The starting design was an 80-residue minibinder, one helix and three strands at the interface, placed against a BppU family phage baseplate upper protein from Bacillales. The target sequence may be one domain of a larger protein.

Target sequence: MTFKIKQNDTKIALKAVLENESGAIDLTGATVRFLMSNYSRSENIIDGLGDIKDAVNGEVWYVFSYDETDQAGIFKAEFEATFSDGRIETFPTEDYLTIEIIQDLG

Starting design: DEEEEEEEEAESFGGKFSSREEFRRIRRELRRRRRRGLTRRDIRRLFRENRAEGFDFIILAYLSPSGEWIFLFLELDRNV

Backbone model:
Amino acid sequence: MTFKIKQNDTKIALKAVLENESGAIDLTGATVRFLMSNYSRSENIIDGLGDIKDAVNGEVWYVFSYDETDQAGIFKAEFEATFSDGRIETFPTEDYLTIEIIQDLG
Amino acid sequence: DEEEEEEEEAESFGGKFSSREEFRRIRRELRRRRRRGLTRRDIRRLFRENRAEGFDFIILAYLSPSGEWIFLFLELDRNV
């Protein structure tokens, strides 16, 4: 599953709502990281703090910085939540989001 | 009268949606159905691929290691 971003685009956010069978995953007191790496996953090009917009309803955003869309390519991404009790959960758990940054003409 | 087929063991499923309206409709349907239990077949039927341009709306659904469904409702916003 791939999101596509044009190289050097600005004002881009990935908005996520996290739920399970019981309902929203409560992010109260949690921190959320957004991790993005190249295909090999040898190094992260993004390891940033997500913006928890509605903790009780599991809503978190990642707003891309200007210089985080400047390299074209295919990248793997995930959100990692660290809950107030210290439990860590990765979304998705065994797969990842794919983000394609499409080369700009010029 | 549904035939019981051999199910492929898929760990995650994805739906792509061309509009916010369709994304919200499927999200509501998933929220409604999860109270009754979801099967891999239910998810597959809901996520039947439609051809669409500009896939800014994605729903991922997968079974956690504990056997509980996890849903990610994802939107790429291009004008924040």

The design sat edge-on to the target, its strand 3 pairing backbone to backbone with a target strand from Glu21 down to Ala13, and its loop after that strand continuing the pairing to Lys11. Binder residues Leu74 and Leu76 lay against a greasy target patch that included Phe3 and Ile5. Ile58 and Leu60 on strand 2 covered target Met1, and Tyr62 reached Pro92 and Thr93. On helix 1, Arg31 and Arg34 both formed salt bridges with target Glu19. All of this, structures and binding verdicts alike, was computed; none of it was measured.

## Design 1: R34A

With R34A applied on helix 1, binding to the target was presumably enhanced, and the substitution was carried forward. Arg34 had held a salt bridge with target Glu19, a side-chain hydrogen bond to the backbone of Asn20, and contact with Glu21 and Gly23. Ala34 kept only the contact with Glu21. The contacts alone don't explain the gain, since the design gave up several and improved anyway.

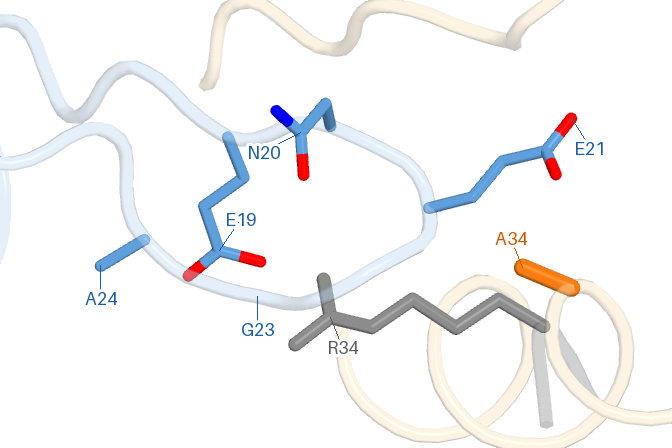
R34A, with the old side chain in gray, the new one in orange and target residues including Glu19, Asn20 and Glu21 in blue. Here and below, any dashes link polar atoms that lie close in one sampled model; the description keeps to bonds found in a majority of the models.

## Design 2: L76Y/V80Q

For the L76Y/V80Q variant, predicted affinity for the target fell relative to the working design, which stayed as it was. Tyr76, on strand 3, still touched target Phe3, Ile5 and Ile12, as Leu76 had. Gln80, in the final loop, kept its backbone pairing with Lys11 but lost contact with Ile12. Nearby, Asn79 lost its own backbone pairing with Lys11. Putting polar groups into a greasy patch probably cost something, though the pair can't be separated.

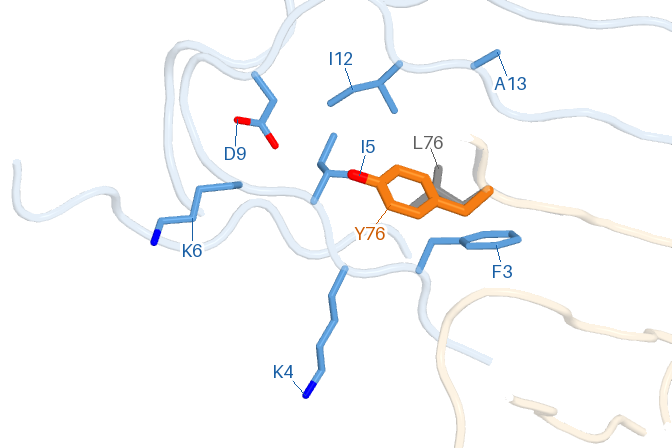
L76Y beside target Phe3, Ile5 and Ile12.

## Design 3: F73Y

It seems that the F73Y variant, changed in the middle of strand 3, was predicted to bind the target about as strongly as the working design, so Phe73 stayed. Both side chains lay against target Val17 and Glu19, and the backbone pairing with Val17 held. The aromatic ring was retained, which likely explains the tie.

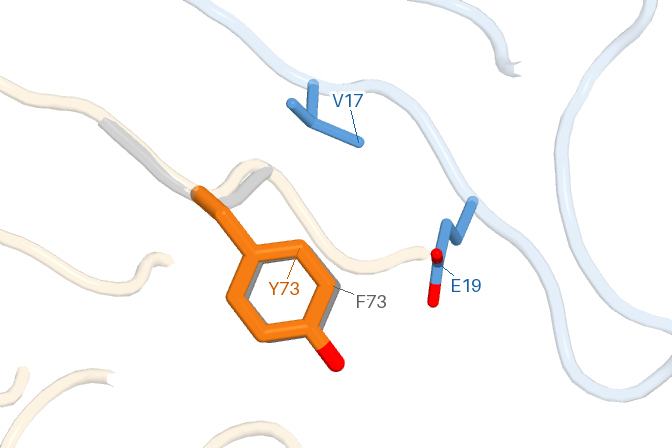
F73Y beside target Val17 and Glu19.

## Design 4: S12Q/F55P

Looking at S12Q/F55P, the predicted binding verdict was favorable, and both substitutions were carried forward. On strand 1, Ser12 had hydrogen-bonded to target Asp95; Gln12 rested against the same residue without that bond. In the loop before strand 2, Phe55 had touched target Thr2, and Pro55 made only slight contact with Thr2 and Phe3. Neither change accounts for the gain on contacts, and the credit belongs to the pair.

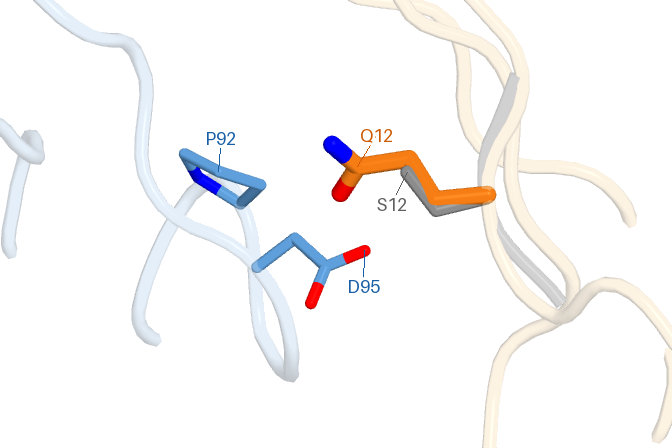
S12Q beside target Pro92 and Asp95.

## Design 5: E68D/F73M

With E68D/F73M applied, both on strand 3, binding to the target was presumably much reduced, and neither was kept. Glu68 had touched target Asn20 and Glu21 and hydrogen-bonded to Ser22; Asp68 lost all that and left its negative charge near Glu21. Met73 kept the backbone pairing with Val17 but touched only Glu19 with its side chain. Losing the aromatic ring may have hurt, but the two effects are tangled.

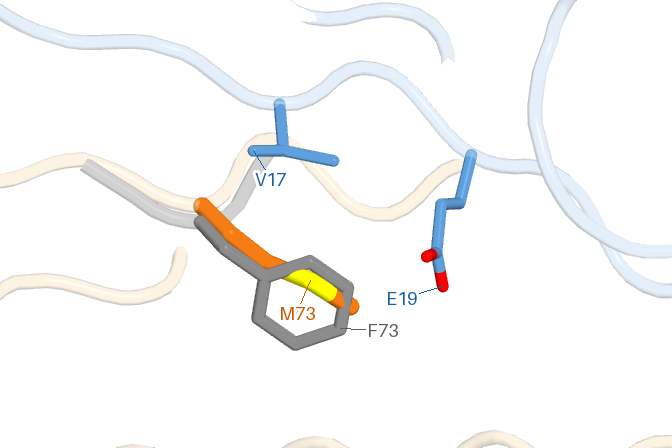
F73M beside target Val17 and Glu19.

## Design 6: G14F/I58L

For the G14F/I58L variant, predicted affinity for the target stayed level with the working design, which was left unchanged. Phe14, on strand 1, gained contact with target Thr2, where Gly14 had only grazed Met1. Leu58, on strand 2, kept Thr2 and Phe3 but lost Met1, which Leu60 also lost. Leucine is as greasy as isoleucine, which probably helped the site tolerate the swap.

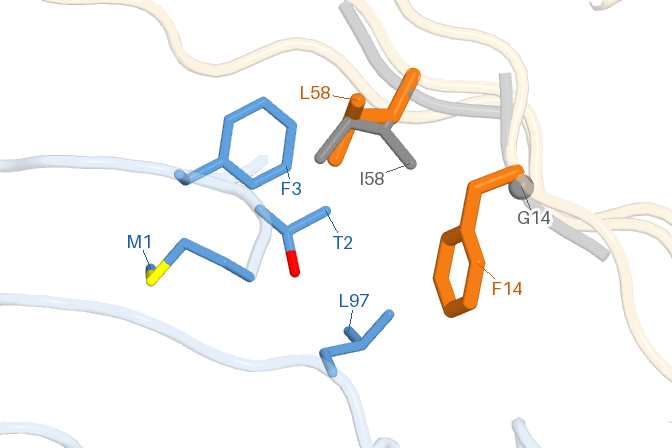
G14F and I58L beside target Met1, Thr2, Phe3 and Leu97.

## Design 7: Q12D/E75L

It seems that the Q12D/E75L variant was predicted to bind the target far less strongly than the working design, and it was dropped. Asp12 placed a negative charge near target Asp95, where Gln12 had made neutral contact. Leu75, on strand 3, kept both the backbone pairing and the side-chain contact with Lys15, but not the charge that suits a lysine. Unfavorable charge changes at both sites are a plausible cause; their shares are unknown.

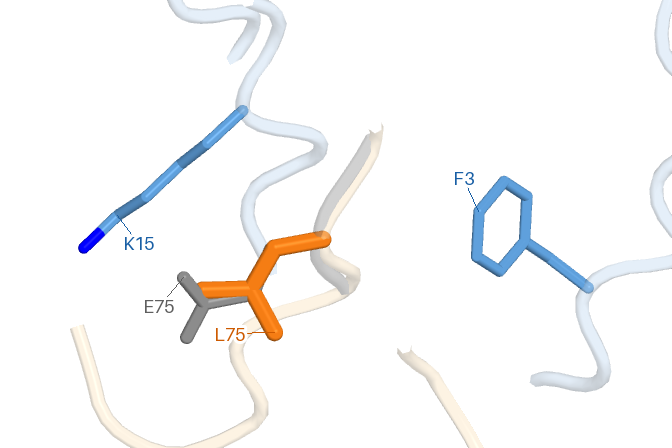
E75L beside target Phe3 and Lys15.

## Design 8: E11R

Looking at E11R, in the loop before strand 1, the predicted binding verdict was neutral, and Glu11 stayed. Neither residue made a lasting contact with the target in these models, so even a full reversal of charge probably had little to act on.

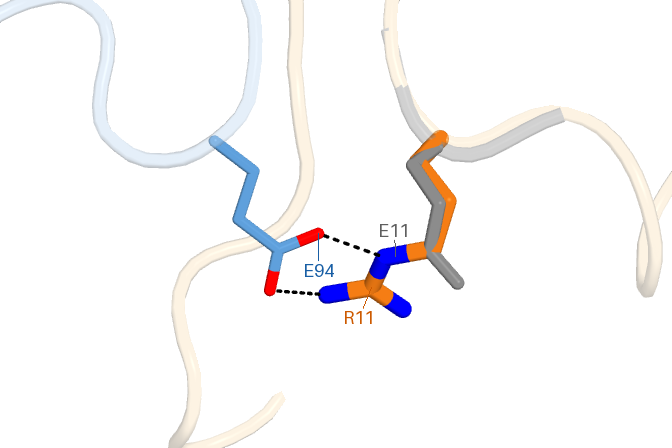
E11R beside target Glu94.

## Design 9: A34V/F73W

With A34V/F73W applied, binding to the target was presumably much reduced, and the working design stood. Val34, on helix 1, touched target Glu21 just as Ala34 had. Trp73 kept everything Phe73 did with Val17 and Glu19 and added a hydrogen bond to Glu19. The contacts don't explain so large a loss, and neither substitution can be singled out.

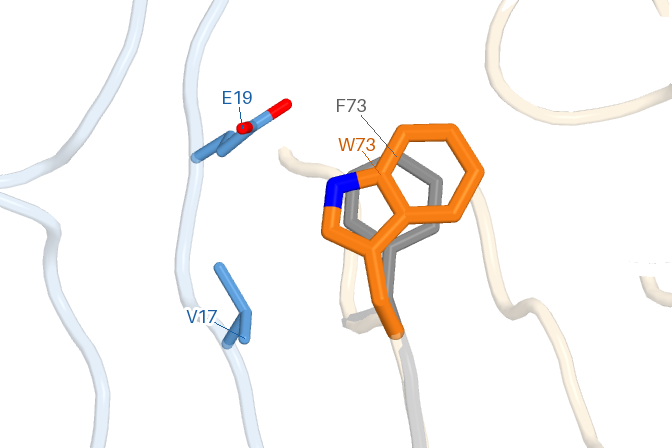
F73W beside target Val17 and Glu19.

## Design 10: R31K

For the R31K variant, on helix 1, predicted affinity for the target stayed level with the working design, and Arg31 was retained. Lys31 kept the salt bridge with target Glu19, and the binder's Arg27 formed another to the same residue. Preserving the positive charge was probably enough.

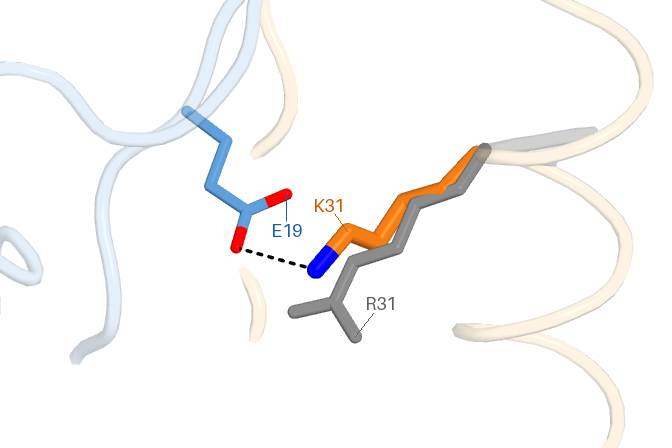
R31K beside target Glu19.

## Design 11: R31F

It seems that the R31F variant was predicted to bind the target less strongly than the working design, so Arg31 stayed again. Phe31 gave up the salt bridge with target Glu19 and only brushed Gly23. An uncharged ring can't pair with a glutamate, which likely accounts for the drop.

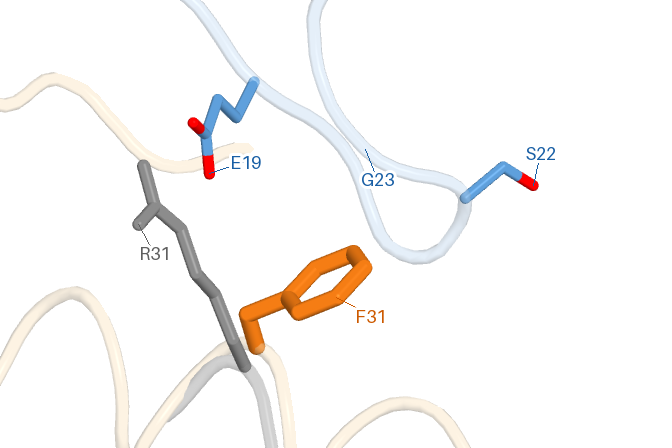
R31F beside target Glu19, Ser22 and Gly23.

## Design 12: I58R

Looking at I58R, on strand 2, the predicted binding verdict was strongly unfavorable, and Ile58 was kept. Ile58 had covered target Met1, Thr2 and Phe3. Arg58 still touched Met1 and Phe3, and its side chain hydrogen-bonded to the backbone of Thr2. That new bond evidently didn't compensate, probably because a charged group sits poorly among greasy neighbors.

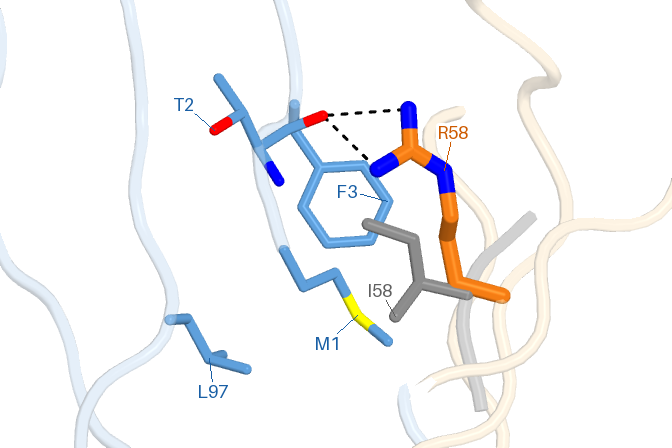
I58R beside target Met1, Thr2, Phe3 and Leu97.

## Design 13: G15W/N79Q

With G15W/N79Q applied, binding to the target was presumably much reduced, and neither was kept. Trp15, on strand 1, made no more of target Met1 than Gly15 had, which was very little. In the final loop, Asn79 had paired backbone to backbone with Lys11; Gln79 lost that pairing. The lost pairing may have contributed, but this design alone can't divide the blame.

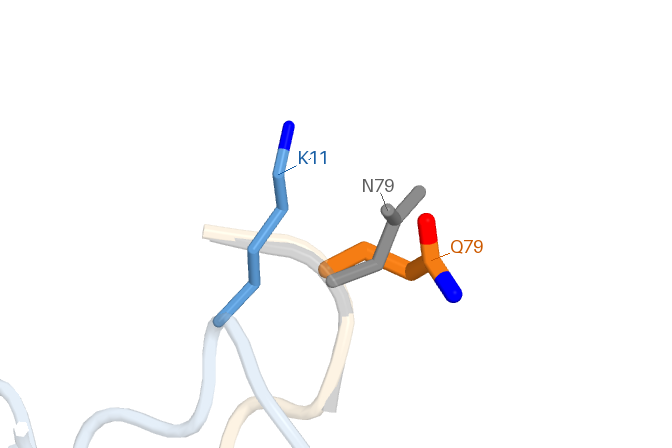
N79Q, from the paired design, beside target Lys11.

## Design 14: G54D/E68R

For the G54D/E68R variant, predicted affinity for the target rose relative to the working design, and both substitutions were carried forward. Gly54, in the loop before strand 2, had touched nothing on the target; Asp54 formed a salt bridge with Lys4. Arg68 only grazed Asn20, Glu21 and Ser22, losing the firmer contacts of Glu68. The new salt bridge is a likely contributor, though the pair shares the credit.

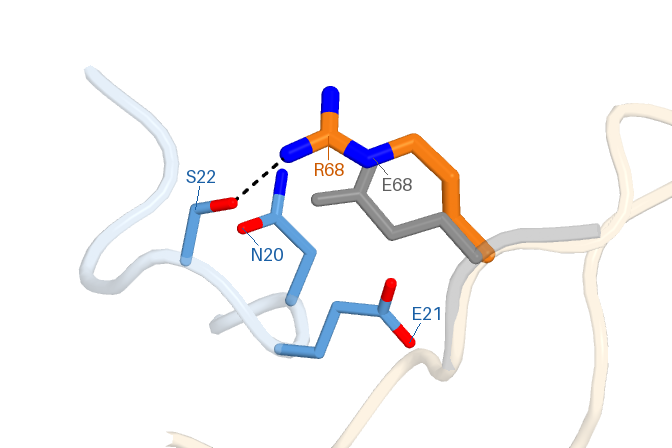
E68R beside target Asn20, Glu21 and Ser22.

## Design 15: N79Q

It seems that the N79Q variant was predicted to bind the target about as strongly as the working design, and Asn79 stayed. This time Gln79 kept the backbone pairing with target Lys11. With N79Q tolerated alone, suspicion for design 13 shifts toward G15W, although the working design had changed in between.

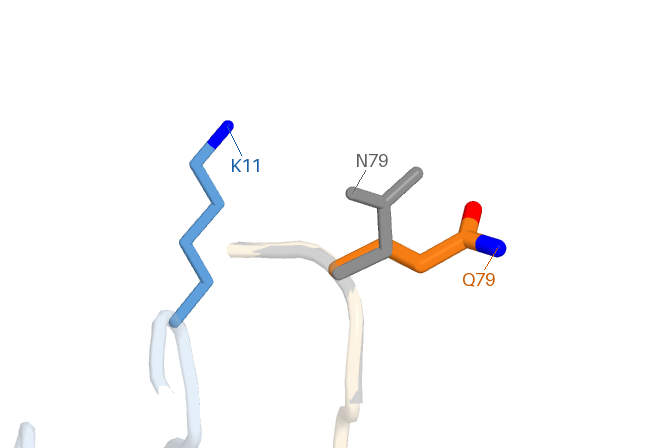
N79Q on its own beside target Lys11.

## Design 16: D56V/S64T

Looking at D56V/S64T, both on strand 2, the predicted binding verdict was unfavorable, and neither was kept. Residue 56 grazed target Phe3 before and after, and residue 64 touched nothing either way. The visible losses were elsewhere: Asp54 no longer bridged to Lys4, and Tyr62 lost Thr93. The missing salt bridge may explain part of the drop.

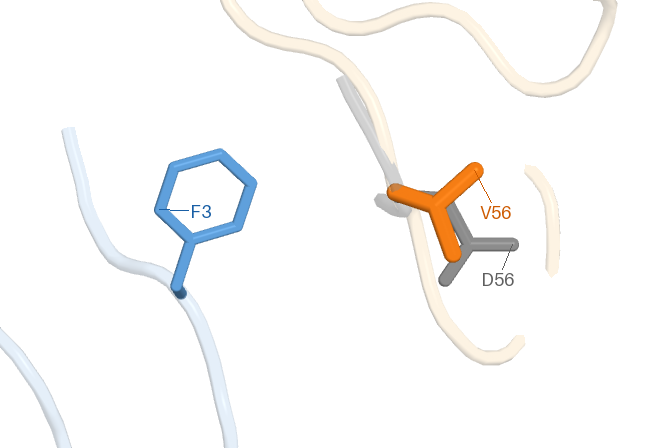
D56V beside target Phe3.

## Design 17: D54G

With D54G applied, returning that loop position to glycine, binding to the target was presumably reduced, and Asp54 stayed. The salt bridge with target Lys4 disappeared, and Leu60 lost contact with Pro92 and Tyr96. This isolates Asp54 as helpful in the working design, most likely through its charge, while leaving Arg68's share open.

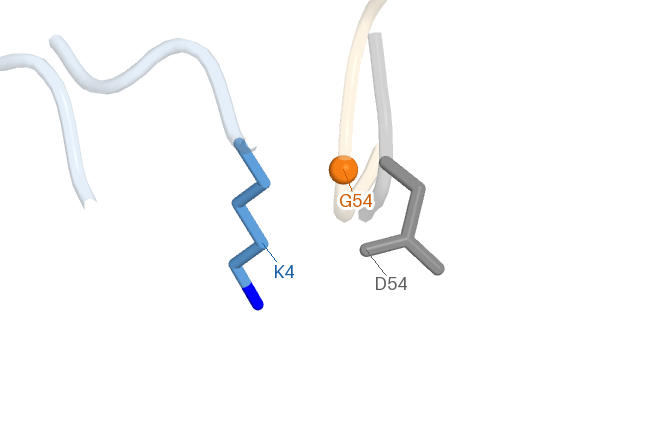
D54G beside target Lys4.

## Design 18: Y62S/I70T

For the Y62S/I70T variant, predicted affinity for the target stayed level with the working design, which was unchanged. Ser62, on strand 2, swapped Pro92 for Glu94 and hydrogen-bonded to its backbone. Thr70, on strand 3, lost Asn20 but kept Phe91 and hydrogen-bonded to Thr93. New polar contacts may have offset the lost greasy surface.

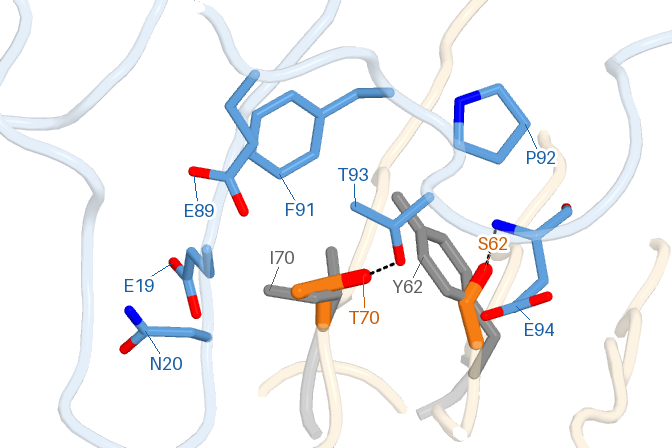
Y62S and I70T beside target residues including Asn20, Phe91, Pro92, Thr93 and Glu94.

## Design 19: K16A/Y62S

It seems that the K16A/Y62S variant was predicted to bind the target about as strongly as the working design, so neither was adopted. Ala16, on strand 1, still touched target Met1, as Lys16 had. Ser62 lost Pro92 and Thr93 and met Glu94 instead, while Gln12 gained a side-chain hydrogen bond to the backbone of Glu94. That gain may have helped balance the losses.

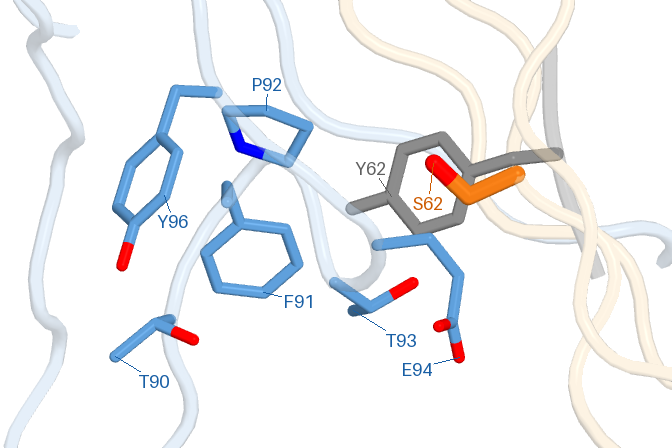
Y62S beside target Pro92, Thr93, Glu94 and Tyr96.

## The final design

The best of the series was design 14, which carried R34A/S12Q/F55P/G54D/E68R and was predicted to bind far more strongly than the starting design.

Final design: DEEEEEEEEAEQFGGKFSSREEFRRIRRELRRRARRGLTRRDIRRLFRENRAEDPDFIILAYLSPSGRWIFLFLELDRNV

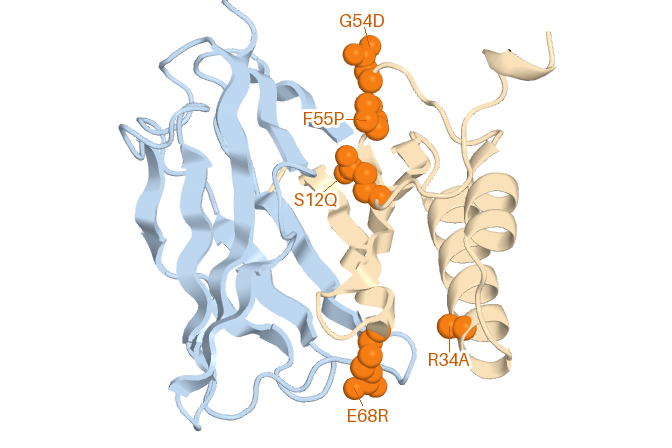
The whole final complex, target in pale blue and binder in pale orange, with side chains that differ from the start shown as orange spheres.

## What this target wants from a binder

The predictions favor a binder strand that pairs with the target from Glu21 to Ala13, with a loop that carries on to Lys11. Along it, greasy side chains at 72, 74 and 76 cover target residues such as Phe3, Ile5, Phe91 and Leu97; the one test there, L76Y, fared worse alongside V80Q. Position 73 accepted phenylalanine or tyrosine, while methionine and tryptophan appeared only in pairs that did much worse.

Position 58 calls for a greasy side chain against Met1 and Phe3: leucine was tolerated, arginine strongly disfavored. Charge should complement the target. A positive residue at 31 suits Glu19, and aspartate at 54 suits Lys4, the clearest single gain because reversing it cost predicted affinity. Acid at 12, near Asp95, is best avoided, and so is losing the acid at 75 beside Lys15, though those two were only tested together.

Not every contact deserves protecting. Alanine at 34 was favored over an arginine with more contacts, and positions 11, 62 and 79 tolerated substitution. Glutamine at 12, proline at 55 and arginine at 68 belong to favored combinations, but their separate contributions remain unknown.